# Substitutions in a Minibinder for a Bacterial Histidine Kinase

The binder covers one face of a helix on a bacterial histidine kinase, together with the loops beside it. The helix presents small, polar and hydrophobic side chains, while the loops offer charged groups and exposed backbone.

Target sequence: MSINAPILLFEPDSAVRASLKFSLELEAFNVVLAENGDGDPAVAACLVIDQRFREGDGLAFLADLRSSGCATPAILLATNPTRRLRERALAAGAVLVEKPLLGNALSQALRAILGRAEAA

The starting design is a helical minibinder of 93 residues: STVPEKLLTLVGILMKFKAQIRSWQRTGDGTPGEIRELMRENRIKLKESKEVFAEARAKGQVDYESSANLLINFFQRLGRALSRLLPEAIARQ

Predicted complex (target, then binder):
């Protein structure tokens, strides 16, 4: 994956989605708004999935992608994750980033993933 | 207006400020007066972003609190970029 491969953002709230897209684009990430099916998860550099996506089960959405063969790195955004959610995220291979997003936690997670993804 | 409406408005303003700053960085066309004016506007919008952050926090709206925090950080970064442009514009006169 090149550094210019898209980040697919699955964020259902328009205000949160706009702020995240702008934030990531300022740091030179290529962001595709994927909440309505745009973009191809299989060739994306990373999937950023809000826990509230798909009526509050964004992790189930990721599991469906995994079951169809998508191995794309994923970040799950969640507020106050339970131990069970953490276990499910680990089983799905998702990096859990907790909200509220303070500082550069999301961009730091993305840079870590993209560095490893580029080596592959 | 609601917190998400305020956030959308602030994102639009942030995009406008960023585009102007990038244009001045490429061209050098910004006068000291124009740069100072945008610095004043940027400080106002930073203050507004902090007010939206406090409102979202008080209402327990974690997602909007996160969005407001991102805007605060970016208006601060734009302020620093403007502070670097101003001496360059003064030197060109």

All structures and outcomes here are computed predictions, and none is a laboratory measurement.

Binder helix 1 lies along the target helix from A15 to L26. Binder helix 3 touches the same target helix and reaches the loops, where binder D63 forms salt bridges with target R52 and K99. Each mutant is compared with the baseline, the best design so far, and its substitutions are carried forward only if it ranks better.

## Mutant 1: L70H

L70, in binder helix 3, rests against target S23. With histidine in its place, the design ranks worse. H70 instead contacts target L101 and hydrogen-bonds to its backbone. That bond probably does not repay the loss of leucine's fit against the target helix.

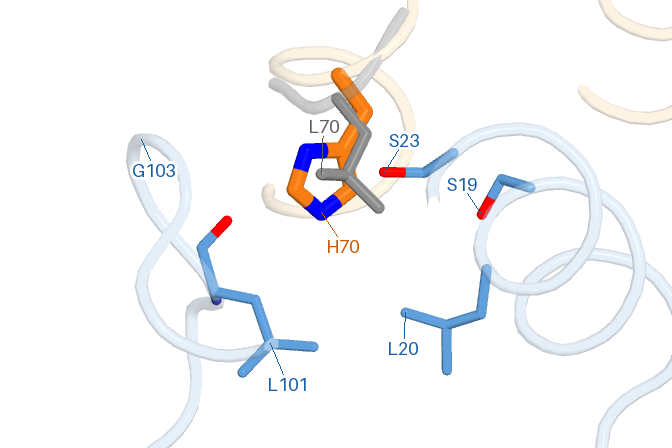
L70H near target S19, L20, S23 and L101, with the old side chain gray, the new one orange and target residues blue. Dashes in these pictures mark polar contacts in a single prediction; the text counts only contacts that most of the models share.

## Mutant 2: V62I and N73Q

In binder helix 3, V62 sits against target T79, K99 and P100, while N73 grazes target G103. Enlarging both leaves the ranking about the same. I62 retains only the contact with target T79, and Q73 remains peripheral, suggesting some tolerance in how these positions meet the loops.

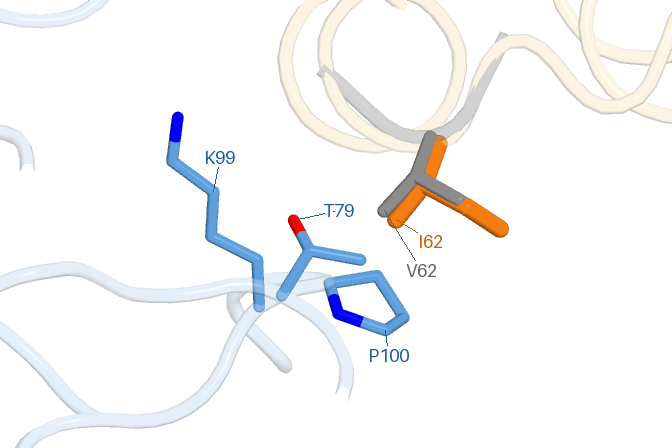
V62I beside target T79, K99 and P100.

## Mutant 3: L8Y

Tyrosine replaces L8, which lies in binder helix 1 against target A15. This mutant ranks far worse. The binder can no longer be placed reliably, so its new contacts are unknown. A plausible cause is that the long, rigid ring cannot fit where the helices approach closely.

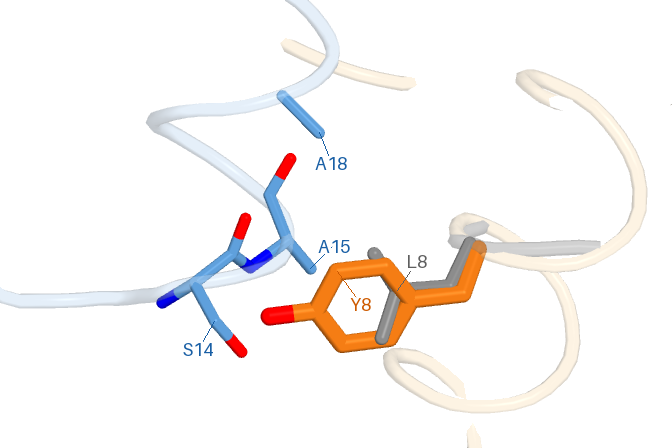
L8Y laid onto the baseline's pose, near target S14, A15 and A18.

## Mutant 4: K18L and L78H

K18, in binder helix 1, lies against target F22 and L26, whereas L78, in helix 3, has no consistent target contact. The double mutant ranks better and becomes the baseline. L18 touches the same two residues, and H78 brushes target F22. Leucine seems suited to this hydrophobic patch, but the gain cannot be assigned to either substitution alone.

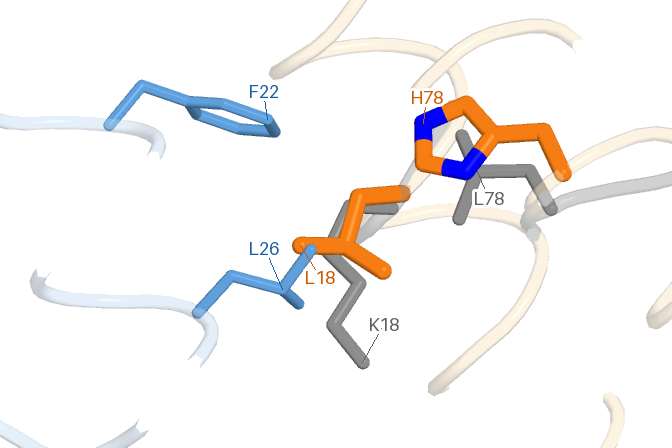
K18L and L78H with target F22 and L26.

## Mutant 5: L14G

Glycine removes the side chain of L14, which contacts target F22 from binder helix 1. The result ranks better, so G14 is carried forward. Glycine hardly reaches the target ring, but binder V11 now meets it. The extra room may let the ring settle differently among its current neighbors.

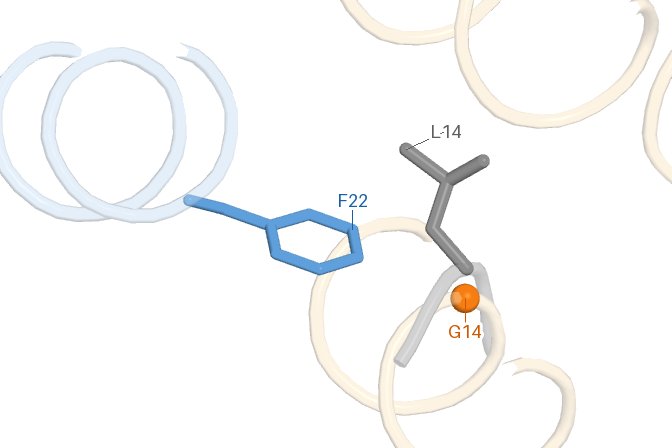
L14G next to target F22.

## Mutant 6: Y64H and F74Y

In binder helix 3, Y64 hydrogen-bonds to target D13 and lies against D13 and V16. Binder F74 covers target F22, S23 and L26. Together, the substitutions rank far worse.

H64 keeps the hydrogen bond but loses the packing. Y74 keeps its contacts and adds hydrogen bonds to the backbone of target S19 and S23, while binder N69 stops packing against target L102. The added hydroxyl may crowd the target helix, though either substitution could be responsible.

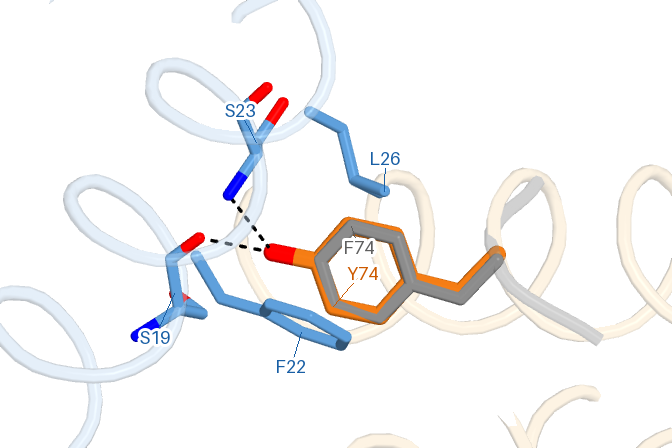
F74Y among target S19, F22, S23 and L26.

## Mutant 7: L7I

L7, which touches target A15 from binder helix 1, becomes its isomer isoleucine. This ranks better, and I7 joins the baseline. Its partner is still target A15, so the contacts do not explain the gain.

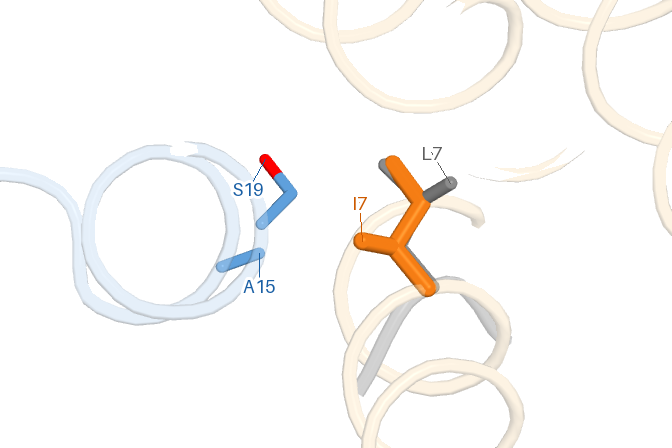
L7I beside target A15 and S19.

## Mutant 8: L18K

Binder L18, lying against target F22 and L26, reverts to lysine. The ranking is essentially unchanged, and leucine stays. K18 touches both residues, probably through the hydrocarbon part of its side chain. Leucine thus has no clear advantage in this background, which cautions against crediting it for mutant 4.

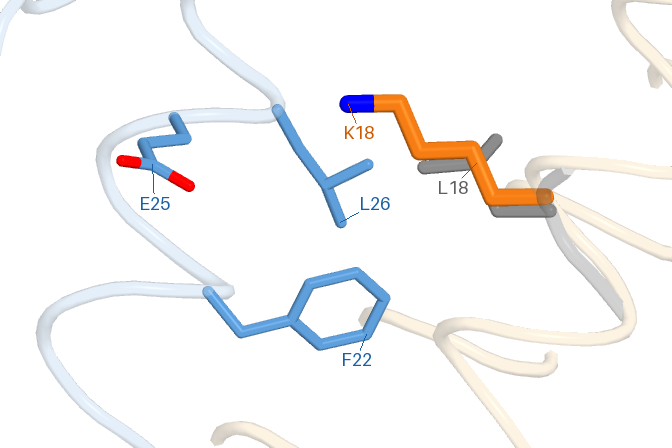
L18K with target F22, E25 and L26.

## Mutant 9: F74A

Alanine removes the ring of binder F74, which spans target F22, S23 and L26. The mutant ranks better and is the new baseline.

A74 touches only target F22, which binder L71 now also reaches. Meanwhile, binder L18 loses contact with target F22, and binder L70 with target S19. A small side chain may let helix 3 seat more comfortably, an interpretation consistent with crowding in mutant 6.

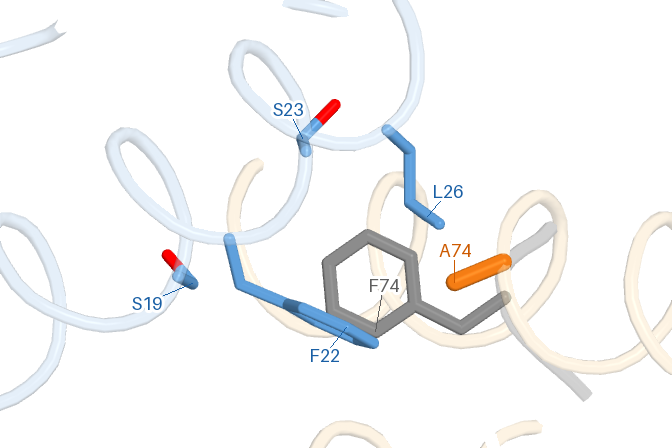
F74A facing target S19, F22, S23 and L26.

## Mutant 10: S67T

S67, in binder helix 3, hydrogen-bonds to target S19. Threonine, one methyl group larger, ranks worse. T67 presses against target V16 and S19 without that bond, and binder F53 loses contact with target L102. The methyl probably keeps the hydroxyl from adopting a suitable bonding geometry.

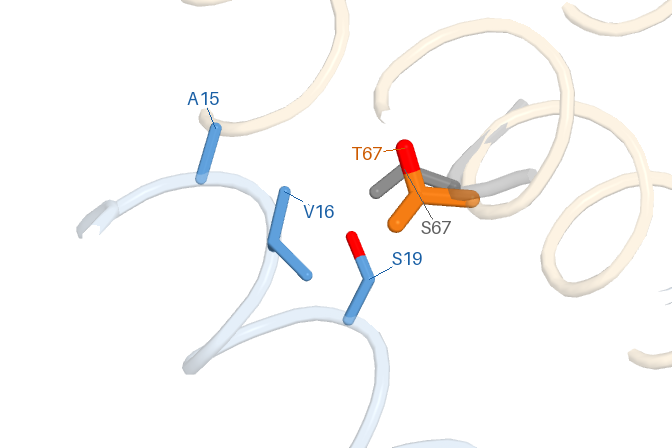
S67T near target A15, V16 and S19.

## Mutant 11: M15E

Glutamate replaces M15, a neighbor of target F22 in binder helix 1. The mutant ranks about level with the baseline. E15 still meets the ring, perhaps using its methylene groups while its charge stays in solvent.

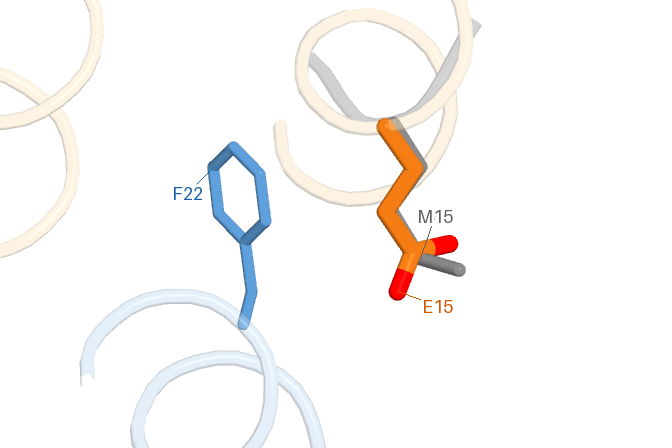
M15E beside target F22.

## Mutant 12: Y64N

Binder Y64, which hydrogen-bonds to target D13 and contacts D13 and V16, becomes asparagine. The ranking hardly moves. N64 only skims target V16, but binder N69 and N73 gain hydrogen bonds to the backbone of target G103, and binder L70 regains target S19. These contacts may offset the loss of the tyrosine.

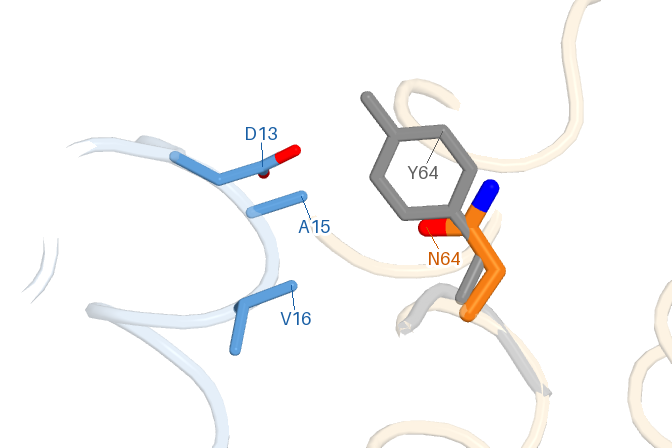
Y64N with target D13, A15 and V16.

## Mutant 13: P4I

P4, near the start of binder helix 1, lightly touches target A15. Isoleucine here ranks much the same. I4 brushes target S14 and A15, and binder L70 picks up target S19. The position seems too peripheral for added hydrophobic bulk to matter.

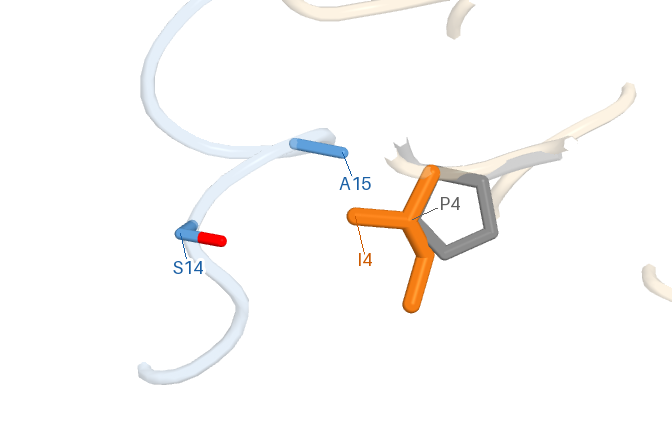
P4I near target S14 and A15.

## Mutant 14: N69S

N69, in binder helix 3, hydrogen-bonds to the backbone of target L101 and L102 and rests against L102. Shortening it to serine makes no clear difference to the ranking. S69 has only faint contact with target L101, L102 and G103, so the asparagine's bonds appear dispensable, perhaps because water can replace them.

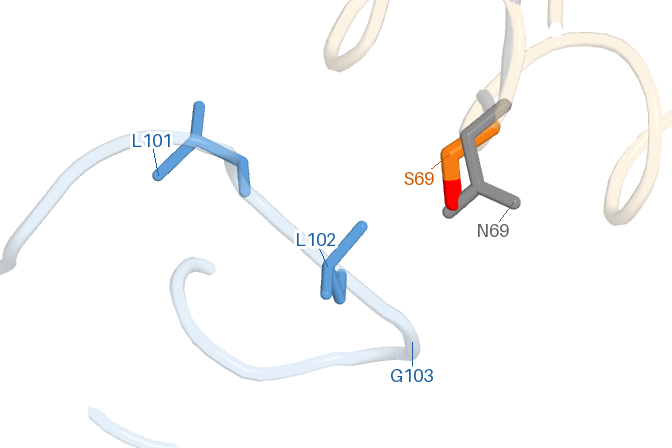
N69S alongside target L101, L102 and G103.

## Mutant 15: M15E and E41K

Binder M15 contacts target F22, while E41, in binder helix 2, has no stable partner on the target. The pair ranks on a par with the baseline. E15 again meets target F22, and K41 gains no lasting contact, suggesting that the charge reversal matters little to the interface.

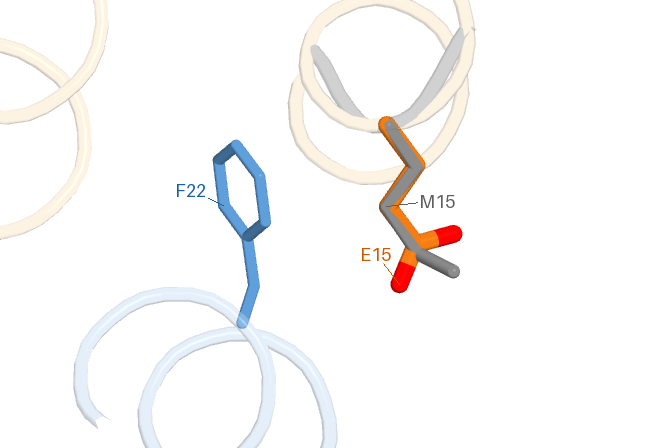
M15E in the double mutant, with target F22.

## Mutant 16: G14L

Binder G14, only just within reach of target F22, reverts to leucine. The ranking holds about steady, and glycine stays. Binder L14 and L18 now contact the target ring, while binder V11 and L71 lose it. The two arrangements appear comparable here, so glycine's earlier advantage may have depended on its surroundings, which then included binder F74.

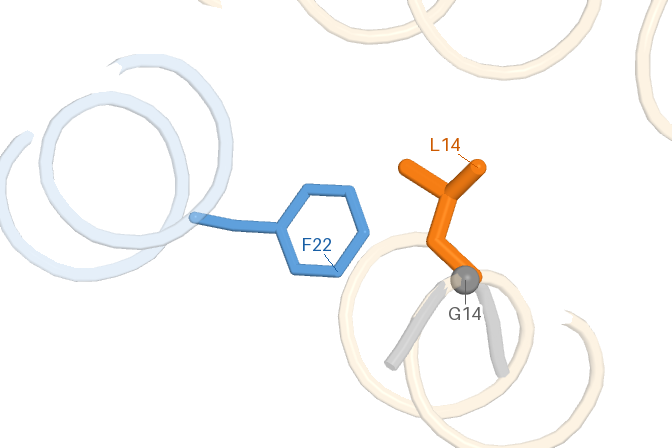
G14L against target F22.

## The final design

The best design is mutant 9, which carries L7I, L14G, K18L, F74A and L78H. It ranks far better than the start, and its interface is predicted with confidence.

Final sequence: STVPEKILTLVGIGMKFLAQIRSWQRTGDGTPGEIRELMRENRIKLKESKEVFAEARAKGQVDYESSANLLINAFQRHGRALSRLLPEAIARQ

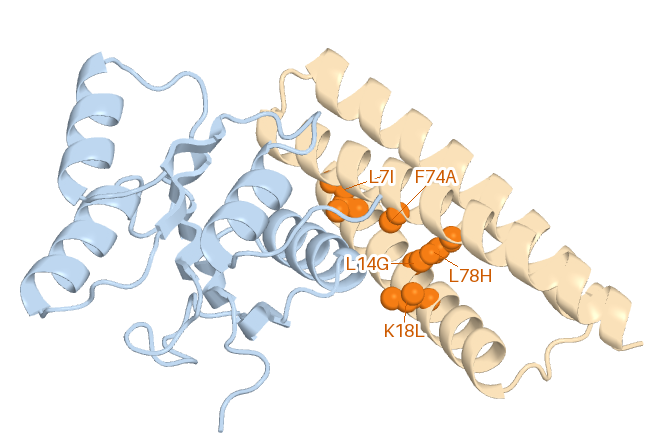
The final complex, with the target pale blue, the binder pale orange and side chains that differ from the start as orange spheres.

## What this target wants from a binder

Along the target helix, the predictions favor aliphatic side chains without excess bulk. Binder I7 and L8 cover target A15, and binder L70 lies against target L20 and S23. Target F22 is surrounded by binder V11, M15, L71 and A74, with alanine preferred to phenylalanine at 74. Glycine at binder position 14 helps in one background and is neutral in another.

Among the polar contacts, the predictions favor serine at binder position 67, bonded to target S19. The modeled interface also joins binder D63 to target R52 and K99, binder S66 to the backbone of target L101, binder R77 to the backbone of target L26, and binder F53 to target L102, although no mutant tests these positions.

Binder positions 4, 15, 18, 41, 62, 69 and 73 tolerate the alternatives tried, and 64 accepts asparagine. The predictions argue against tyrosine at 8, threonine at 67, histidine at 70, and the combination of Y64H with F74Y. On this surface, they favor a comfortable fit against the target helix over added bulk or extra hydrogen bonds.